# Changing a nanobody against an anti-sigma factor antagonist

The target is an anti-sigma factor antagonist, or one domain of it: MTHELTVRSRTGPAGPVIALAGELDHHTAPQVRALLPGLALRPGQQLVVDLARLTLCDSSGITVLIAARNLALAADATVVLTAVPDRVSRIIRTVGLEQVFHTHPTAQAAEAAWTPPSDSAPLLPPGR

The starting nanobody binder, numbered sequentially rather than by an antibody scheme: EVQLVESGGGLVQAGGSLRLSCVASGITLSLNIIAWYRQPPGNERDWVATIFGSDIFYADSVKGRFTVSRDNAKNTLYLQMNSLEPEDTATYYCWDFNHDIWGQGTLVTVSS

Here is the predicted structure of the unmutated complex.
């Protein structure tokens, strides 16, 4: 039995995108958790966690999703999950986190629903 | 062996308060995803709240009325229920997601 996870990150129009492929469990969760602090997430942005290729998510995996949410909240940003497999969606519902995570069918759908921040309207300009 | 034991249920008038306890053995509550569920008579179990570490999440129906807390020294989880309504009548369970273990439940009856 092989516990493998591939993590790919990129910058999307609304913010960072992390794609998880494989098994997110006790053995692989540390890899993702170590990546999170390095994300450049700014106020009004959206962290996309793309689960299209996720094949397994256990309790350790759920803790990683909570950590991603907490990172986004600390940055005055949001987190969205995309392409959540049915089994993972059922787990999220069972642990009561359905209300906590916004989901979209694809990263493109999440991007289309995203509203750019109106920071250009505030009384203070961005740090120049 | 992992065990969860709920207590503190009883009969209370609408608008009243109760505090439920869930005592754990064989696990350390602060390291696991733990939830409170309730099962109204003749219905399915409904999620009430989830705690993991310092993160606590509540169902919309109980926000502002119910509060979860944990005493790590006693390995005990609490559910403080205020402003109780007849619709809160249910058997309340604590659940350890990591081990898929349920307690026996404690009955709460809210009379109007």
């Amino acid at each position: 039995m092989t516990h493998e996870l591939t993590v790919r990150s990129r910058t999307g129009p609304a913010g960072p995108v992390i794609a998880l492929a494989g098994e997110l469990d006790h053995h692989t969760a540390p890899q993702v958790r170590a990546l999170l602090p390095g994300l450049a997430l700014r106020p009004g942005q959206q962290l996309v966690v793309d689960l299209a290729r996720l094949t397994l998510c256990d309790s350790s995996g759920i803790t990683v999703l909570i950590a991603a949410r907490n990172l986004a909240l600390a940055a005055d940003a949001t987190v969205v999950l995309t392409a959540v497999p049915d089994r993972v969606s059922r787990i999220i519902r069972t642990v009561g986190l359905e209300q906590v995570f916004h989901t979209h069918p694809t990263a493109q759908a999440a991007e289309a629903a995203w509203t750019p921040p109106s920071d250009s309207a505030p009384l203070l300009p961005p740090g120049r | 062996e992992v065990q969860l034991v709920e207590s503190g249920g009883g009969l209370v008038q609408a608008g009243g308060s109760l505090r439920l306890s869930c005592v754990a053995s064989g696990i350390t509550l602060s390291l696991n995803i733990i939830a409170w569920y309730r099962q109204p008579p003749g219905n399915e179990r409904d999620w009430v709240a989830t705690i993991f570490g310092s993160d606590i999440f509540y169902a919309d129906s109980v926000k502002g009325r119910f509060t979860v807390s944990r005493d790590n020294a006693k390995n005990t989880l609490y559910l403080q229920m205020n402003s109780l309504e007849p619709e809160d009548t249910a058997t309340y369970y604590c659940w350890d997601f990591n081990h898929d273990i349920w307690g026996q439940g404690t009955l709460v009856t809210v009379s109007s």

Every structure and binding effect described here is a computational prediction, not a measurement.

## Mutant 1

Problem: Is changing the binder's phenylalanine 57 to valine and phenylalanine 97 to tyrosine an upgrade?

Solution: No, a large predicted downgrade from the starting design, our reference. There, Phe57 in CDR2 rests against target Ile66, Leu97 and Val100, and Phe97 in CDR3 against target Ser59, Ile91 and Val95. The mutant cannot be placed reliably. Shrinking one side chain or adding a hydroxyl to the other could disturb these largely hydrophobic contacts.

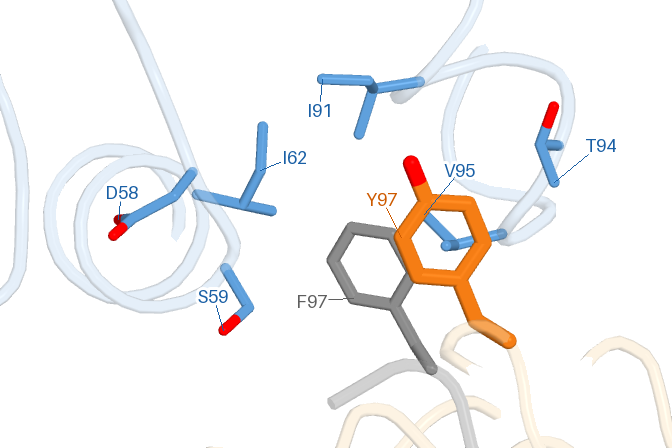
Binder phenylalanine 97 to tyrosine near target Ser59, Ile91 and Val95, with the old side chain gray, the new orange and target residues blue. Here and below, any dashes link polar atoms that lie close in one sampled model; a bond that most other predictions lack is treated as absent in the text.

## Mutant 2

Problem: Does aspartate 55 to asparagine make the binder a weaker or stronger partner?

Solution: Weaker, the prediction suggests. Asp55 in CDR2 touches target Ile66 and hydrogen-bonds to target Asn70, whereas the mutant's binding position is uncertain. Asparagine can also hydrogen-bond, so these contacts do not explain the loss.

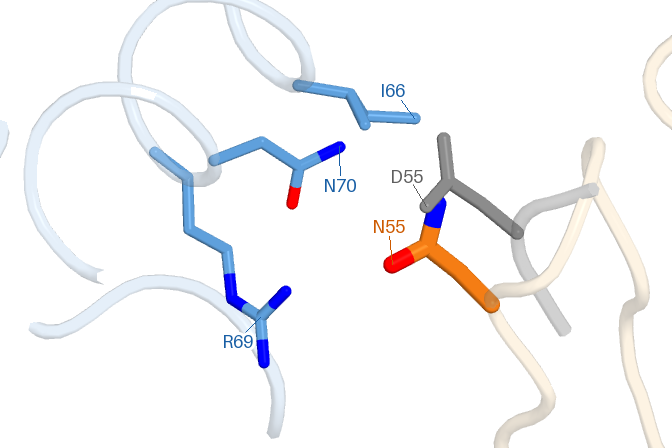
Binder aspartate 55 to asparagine, beside target Ile66, Arg69 and Asn70.

## Mutant 3

Problem: Is complex formation favoured or disfavoured by changing binder asparagine 98 to valine?

Solution: Strongly disfavoured, as modelled. Asn98 in CDR3 only grazes target Ser59, yet valine leaves no dependable complex. So faint a contact cannot account for the drop.

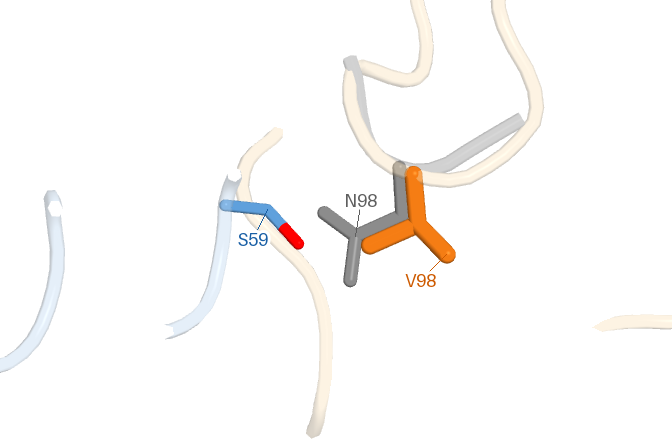
Binder asparagine 98 to valine, overlaid on the reference's pose near target Ser59.

## Mutant 4

Problem: Do threonine 50 to alanine and phenylalanine 52 to leucine upgrade the binder?

Solution: No, they are a large computed downgrade. In the reference's CDR2, Thr50 hydrogen-bonds to the backbone of target Val95, and Phe52 lies against target Thr63. The mutant has no trustworthy arrangement. Losing either the hydroxyl or the ring could be responsible.

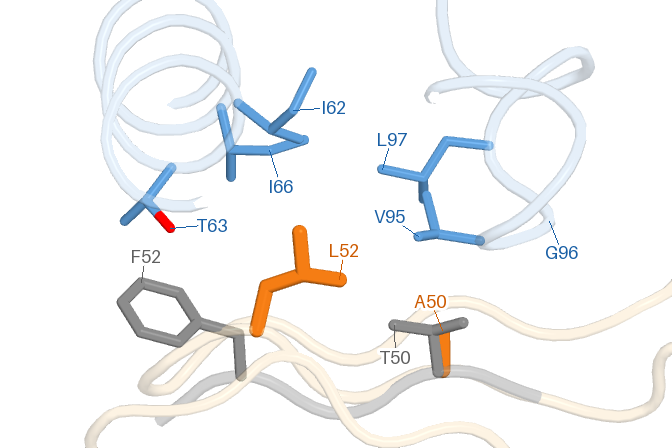
Binder threonine 50 to alanine and phenylalanine 52 to leucine, near target Thr63, Ile66 and Val95.

## Mutant 5

Problem: With asparagine 98 to glutamate, is the binder a weaker or stronger partner?

Solution: Weaker, by prediction. Glu98 brushes target Ser59 just as Asn98 does, so the contacts offer no explanation. A charge with no partner may carry a cost.

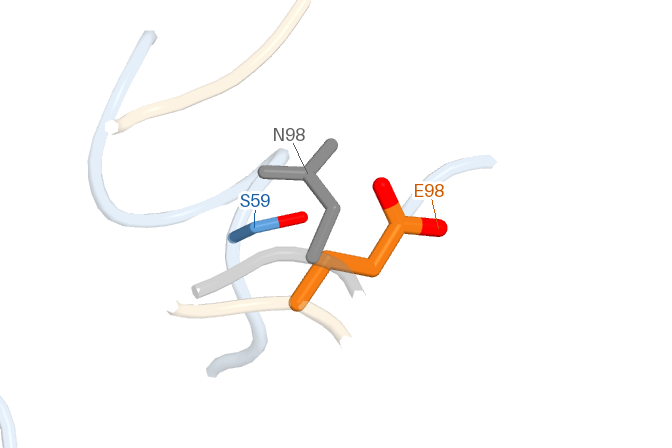
Binder asparagine 98 to glutamate, beside target Ser59.

## Mutant 6

Problem: Does changing binder phenylalanine 52 to tyrosine favour or disfavour complex formation?

Solution: Formation is predicted to be strongly favoured. Phe52 meets only target Thr63, while Tyr52 also reaches target Ile66. A ring with a polar tip may suit this partly polar, partly hydrophobic stretch of helix. This mutant becomes the reference.

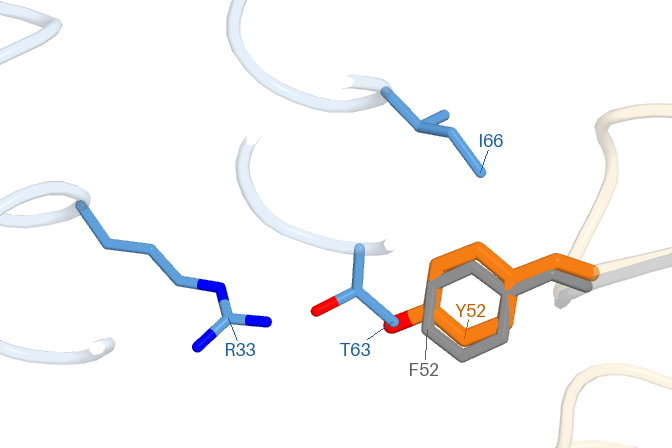
Binder phenylalanine 52 to tyrosine, with target Arg33, Thr63 and Ile66.

## Mutant 7

Problem: Is binder phenylalanine 57 to valine an upgrade by itself?

Solution: No, a steep modelled downgrade. Phe57 presses against target Leu97 and Val100, but Val57 merely skims target Gly96, Gln99 and Val100. Valine is probably too short for this patch, and a new salt bridge from binder Asp55 to target Arg69 does not compensate.

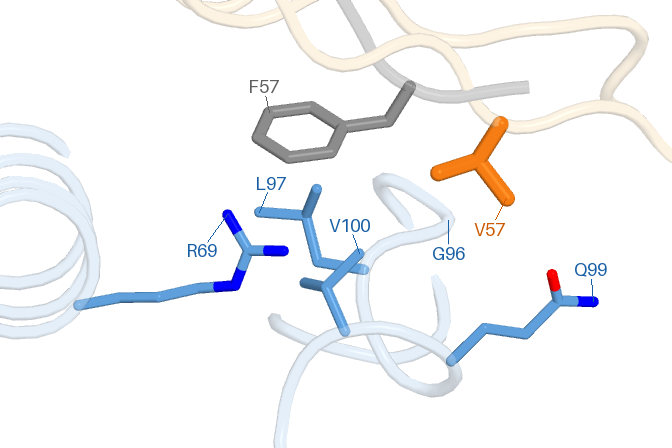
Binder phenylalanine 57 to valine, with target Arg69, Leu97, Gln99 and Val100.

## Mutant 8

Problem: Do tyrosine 52 to phenylalanine and phenylalanine 97 to glutamate give a weaker or stronger binder?

Solution: Much weaker, as computed, with no reliable placement. Tyr52, which contacts target Thr63 and Ile66, reverts to a less favoured residue. The ring against target Ser59, Ile91 and Val95 gives way to a charge, probably costly to bury, though its separate effect is untested.

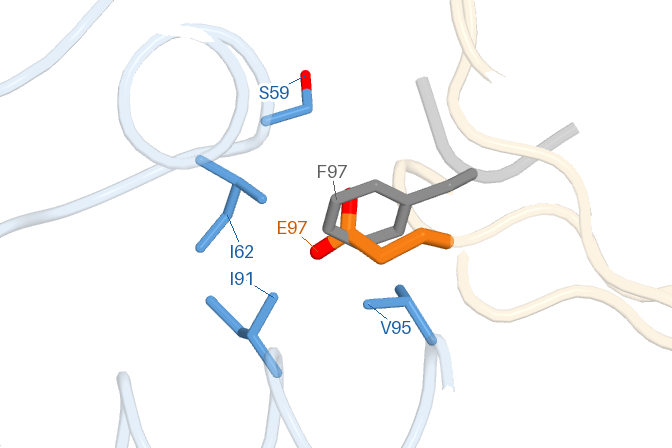
Binder phenylalanine 97 to glutamate, near target Ser59, Ile62, Ile91 and Val95.

## Mutant 9

Problem: Is the complex favoured or disfavoured by binder tyrosine 52 to phenylalanine plus asparagine 98 to threonine?

Solution: Disfavoured, in the prediction. Phe52 keeps the contacts with target Thr63 and Ile66, Thr98 turns a glancing touch on target Ser59 into a hydrogen bond, and binder Asp55 gains contact with target Ile66. These contacts do not explain the decline, though mutant 6 suggests that the missing tyrosine hydroxyl matters.

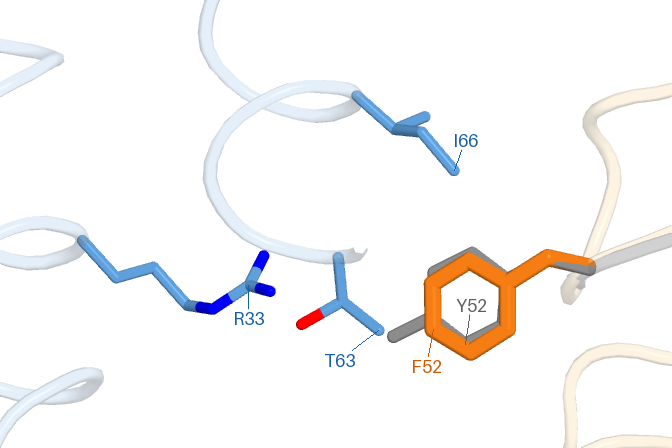
Binder tyrosine 52 to phenylalanine, with target Arg33, Thr63 and Ile66.

## Mutant 10

Problem: Is binder glycine 53 to aspartate, together with aspartate 55 to asparagine, an upgrade?

Solution: Yes, a predicted upgrade, and both changes enter the reference. Asn55 keeps the hydrogen bond to target Asn70 and adds packing against target Ile66, while binder Ile33 gains target Val95. Position 53 in CDR2 makes no lasting contact before or after. Since Asn55 alone loses in mutant 2, its value seems to depend on neighbours such as Asp53 or Tyr52.

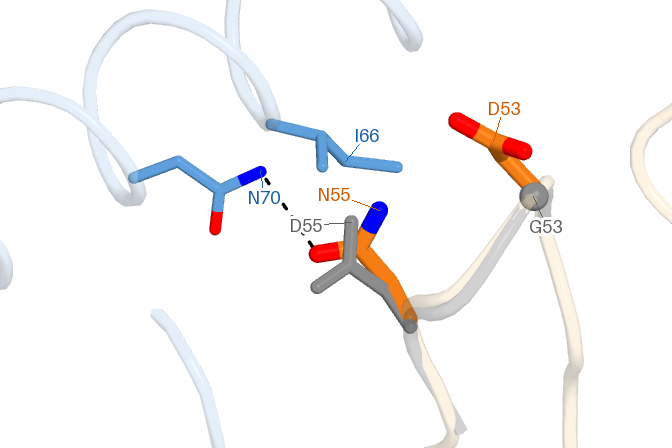
Binder glycine 53 to aspartate and aspartate 55 to asparagine, with target Ile66 and Asn70.

## Mutant 11

Problem: Is the binder a weaker or stronger partner after phenylalanine 57 to tyrosine?

Solution: Far weaker, the modelling suggests. Phe57 sits against target Leu97 and Val100, while the mutant finds no convincing fit. The hydroxyl that helps at position 52 may lack a hydrogen-bond partner on this greasy patch.

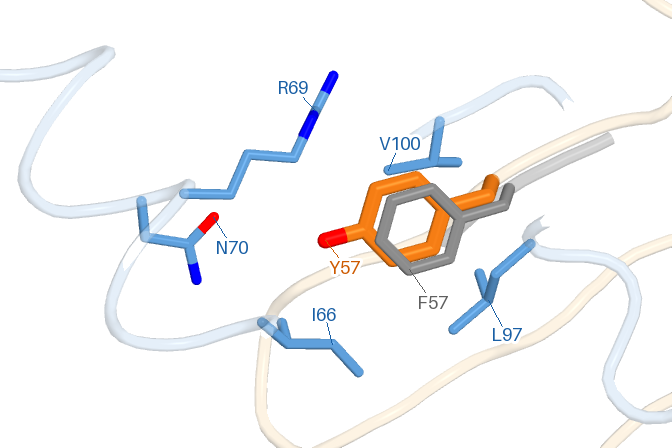
Binder phenylalanine 57 to tyrosine, near target Ile66, Leu97 and Val100.

## Mutant 12

Problem: Do binder asparagine 55 to tryptophan and phenylalanine 57 to methionine favour or disfavour the complex?

Solution: They are computed to disfavour it heavily, leaving its geometry uncertain. Tryptophan may crowd the spot where Asn55 meets target Ile66 and Asn70, and flexible methionine may cover target Leu97 and Val100 less well than a ring. Their effects cannot be separated.

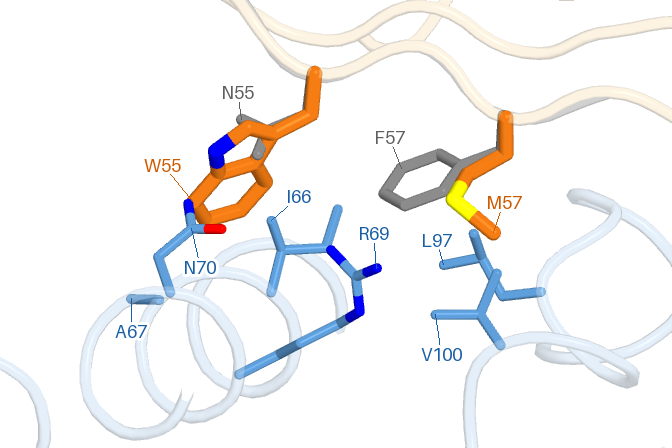
Binder asparagine 55 to tryptophan and phenylalanine 57 to methionine, overlaid on the reference's pose near target Ile66, Asn70, Leu97 and Val100.

## Mutant 13

Problem: Is binder tyrosine 52 to phenylalanine with tryptophan 95 to histidine an upgrade?

Solution: No, a major predicted downgrade, without a credible bound position. In the reference, Tyr52 meets target Thr63 and Ile66, and Trp95 in CDR3 covers target Thr94 and Val95. Smaller, more polar histidine probably covers less, but losing Tyr52 may contribute too.

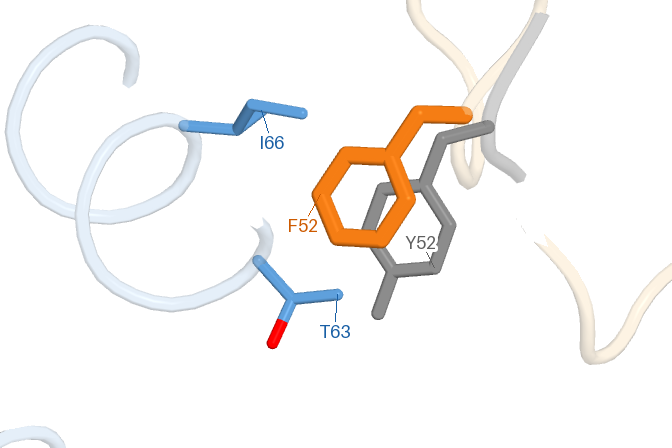
Binder tyrosine 52 to phenylalanine, overlaid on the reference's pose beside target Thr63 and Ile66.

## Mutant 14

Problem: Does isoleucine 33 to aspartate make the binder a weaker or stronger partner?

Solution: Much weaker, by prediction. Ile33 in CDR1 nestles against target Ile62, Thr63 and Val95, and the mutant cannot be positioned with confidence. This mostly nonpolar surface probably cannot replace the water that a buried carboxylate gives up.

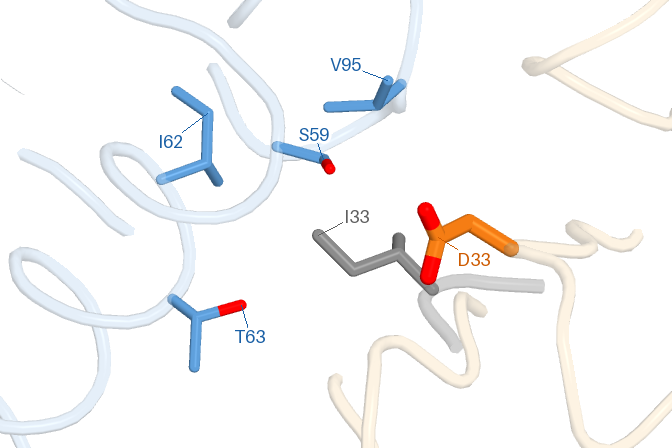
Binder isoleucine 33 to aspartate, with target Ser59, Ile62, Thr63 and Val95.

## Mutant 15

Problem: Is complex formation favoured or disfavoured by binder tyrosine 52 to glutamine and aspartate 100 to asparagine?

Solution: Favoured, as modelled, and both changes join the reference. Gln52 keeps target Ile66 but releases target Thr63, and binder position 100 in CDR3 has no persistent contact either way. Binder Asn98 gains a hydrogen bond to target Ser59, while binder Ile33 loses target Thr63 and Val95. The new bond or the removed charge may help, but neither change can take sole credit.

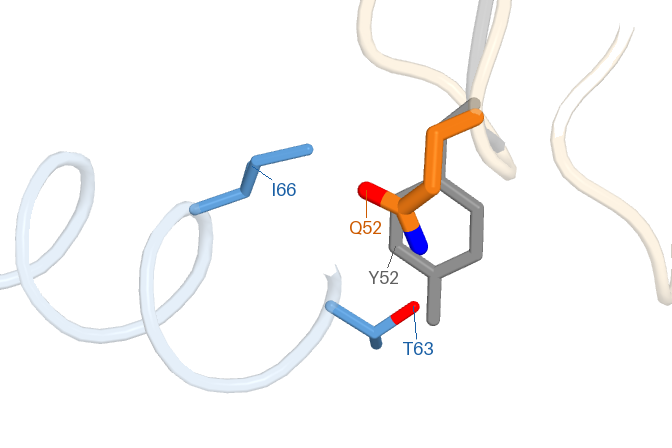
Binder tyrosine 52 to glutamine, beside target Thr63 and Ile66.

## Mutant 16

Problem: Is binder glutamine 52 to tryptophan an upgrade?

Solution: No, a large computed downgrade. Gln52 touches only target Ile66, whereas Trp52 adds target Ser59, Ile62, Val95 and Leu97 and hydrogen-bonds to target Thr63. Binder Ile33 and framework Trp47 also gain contacts. However, Ile33 loses target Ser59 and Ile62, and binder Phe97 loses Ser59 too. The bulky ring may win its contacts by displacing its neighbours.

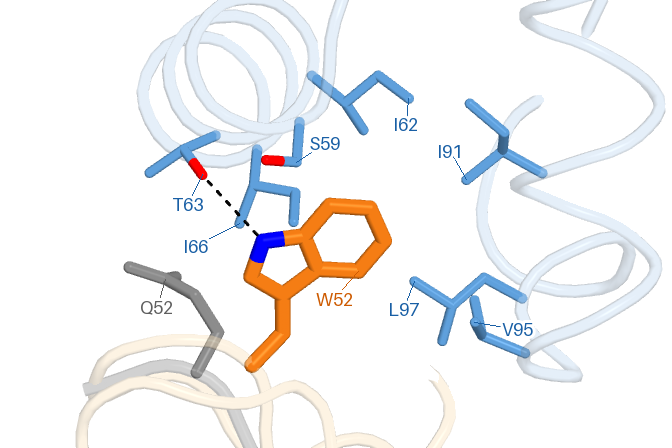
Binder glutamine 52 to tryptophan, among target Ser59, Ile62, Thr63, Ile66, Val95 and Leu97.

## Mutant 17

Problem: With phenylalanine 97 to leucine, is the binder a weaker or stronger partner?

Solution: Far weaker, the prediction indicates. Leu97 retains target Ser59 and Val95 but loses target Ile91. Reach seems to matter here, and a new hydrogen bond from binder Trp47 to the backbone of target Val95 does not make up the difference.

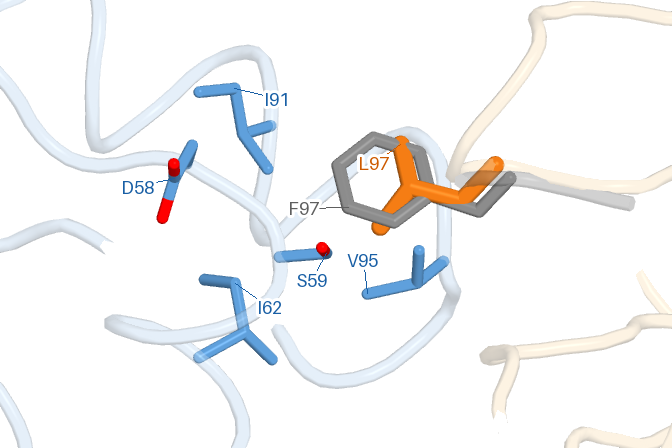
Binder phenylalanine 97 to leucine, near target Ser59, Ile91 and Val95.

## Mutant 18

Problem: Does binder phenylalanine 57 to leucine favour or disfavour complex formation?

Solution: It is predicted to disfavour it strongly. In this reference Phe57 spans target Ile66, Leu97 and Val100, while Leu57 holds only Leu97. Although binder Trp47 gains target Gln99, a smaller hydrophobic side chain appears unable to replace the ring.

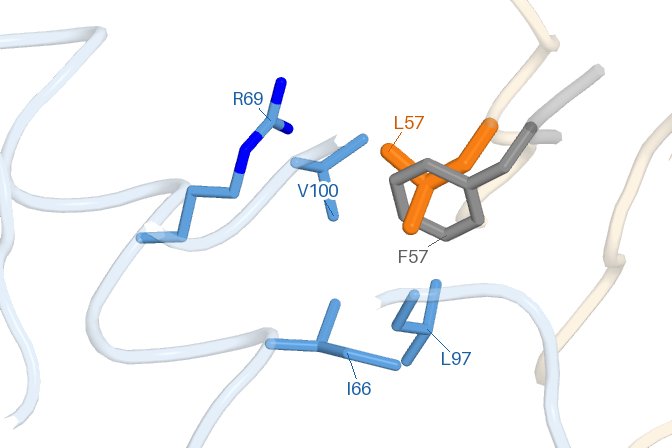
Binder phenylalanine 57 to leucine, with target Ile66, Arg69, Leu97 and Val100.

## What this target wants

The best design is mutant 15, predicted to bind far better than the start, with a confidently modelled interface. It carries phenylalanine 52 to glutamine, glycine 53 to aspartate, aspartate 55 to asparagine and aspartate 100 to asparagine.

Its sequence: EVQLVESGGGLVQAGGSLRLSCVASGITLSLNIIAWYRQPPGNERDWVATIQDSNIFYADSVKGRFTVSRDNAKNTLYLQMNSLEPEDTATYYCWDFNHNIWGQGTLVTVSS

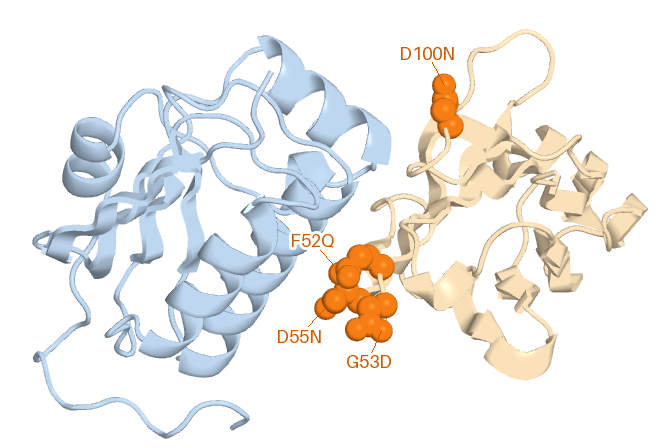
The final complex, with the target pale blue, the binder pale orange and side chains that differ from the start as orange spheres.

The predictions favour a hydrophobic core against the target's helices. Binder Phe57 covers target Ile66, Leu97 and Val100, and binder Phe97 covers target Ser59, Ile91 and Val95. Binder Ile33 meets target Ser59 and Ile62, while binder Trp95 and Trp47 lie along target Thr94 to Gly96. Binder Tyr37 and Thr50 hydrogen-bond to the backbone of that stretch, though none of these last four is changed alone.

Around this core, the favoured design is polar: Gln52 against target Ile66, Asn55 bonded to target Asn70, and Asn98 bonded to target Ser59. Gln52 is supported only alongside Asn100, and Asn55 only alongside Asp53. Tyrosine also outperforms phenylalanine at position 52.

In the binder, the predictions argue against shrinking Phe57 or Phe97, adding a hydroxyl at 57, and placing aspartate at 33, tryptophan at 52, or valine or glutamate at 98. They favour preserving the core's fit over simply adding contacts.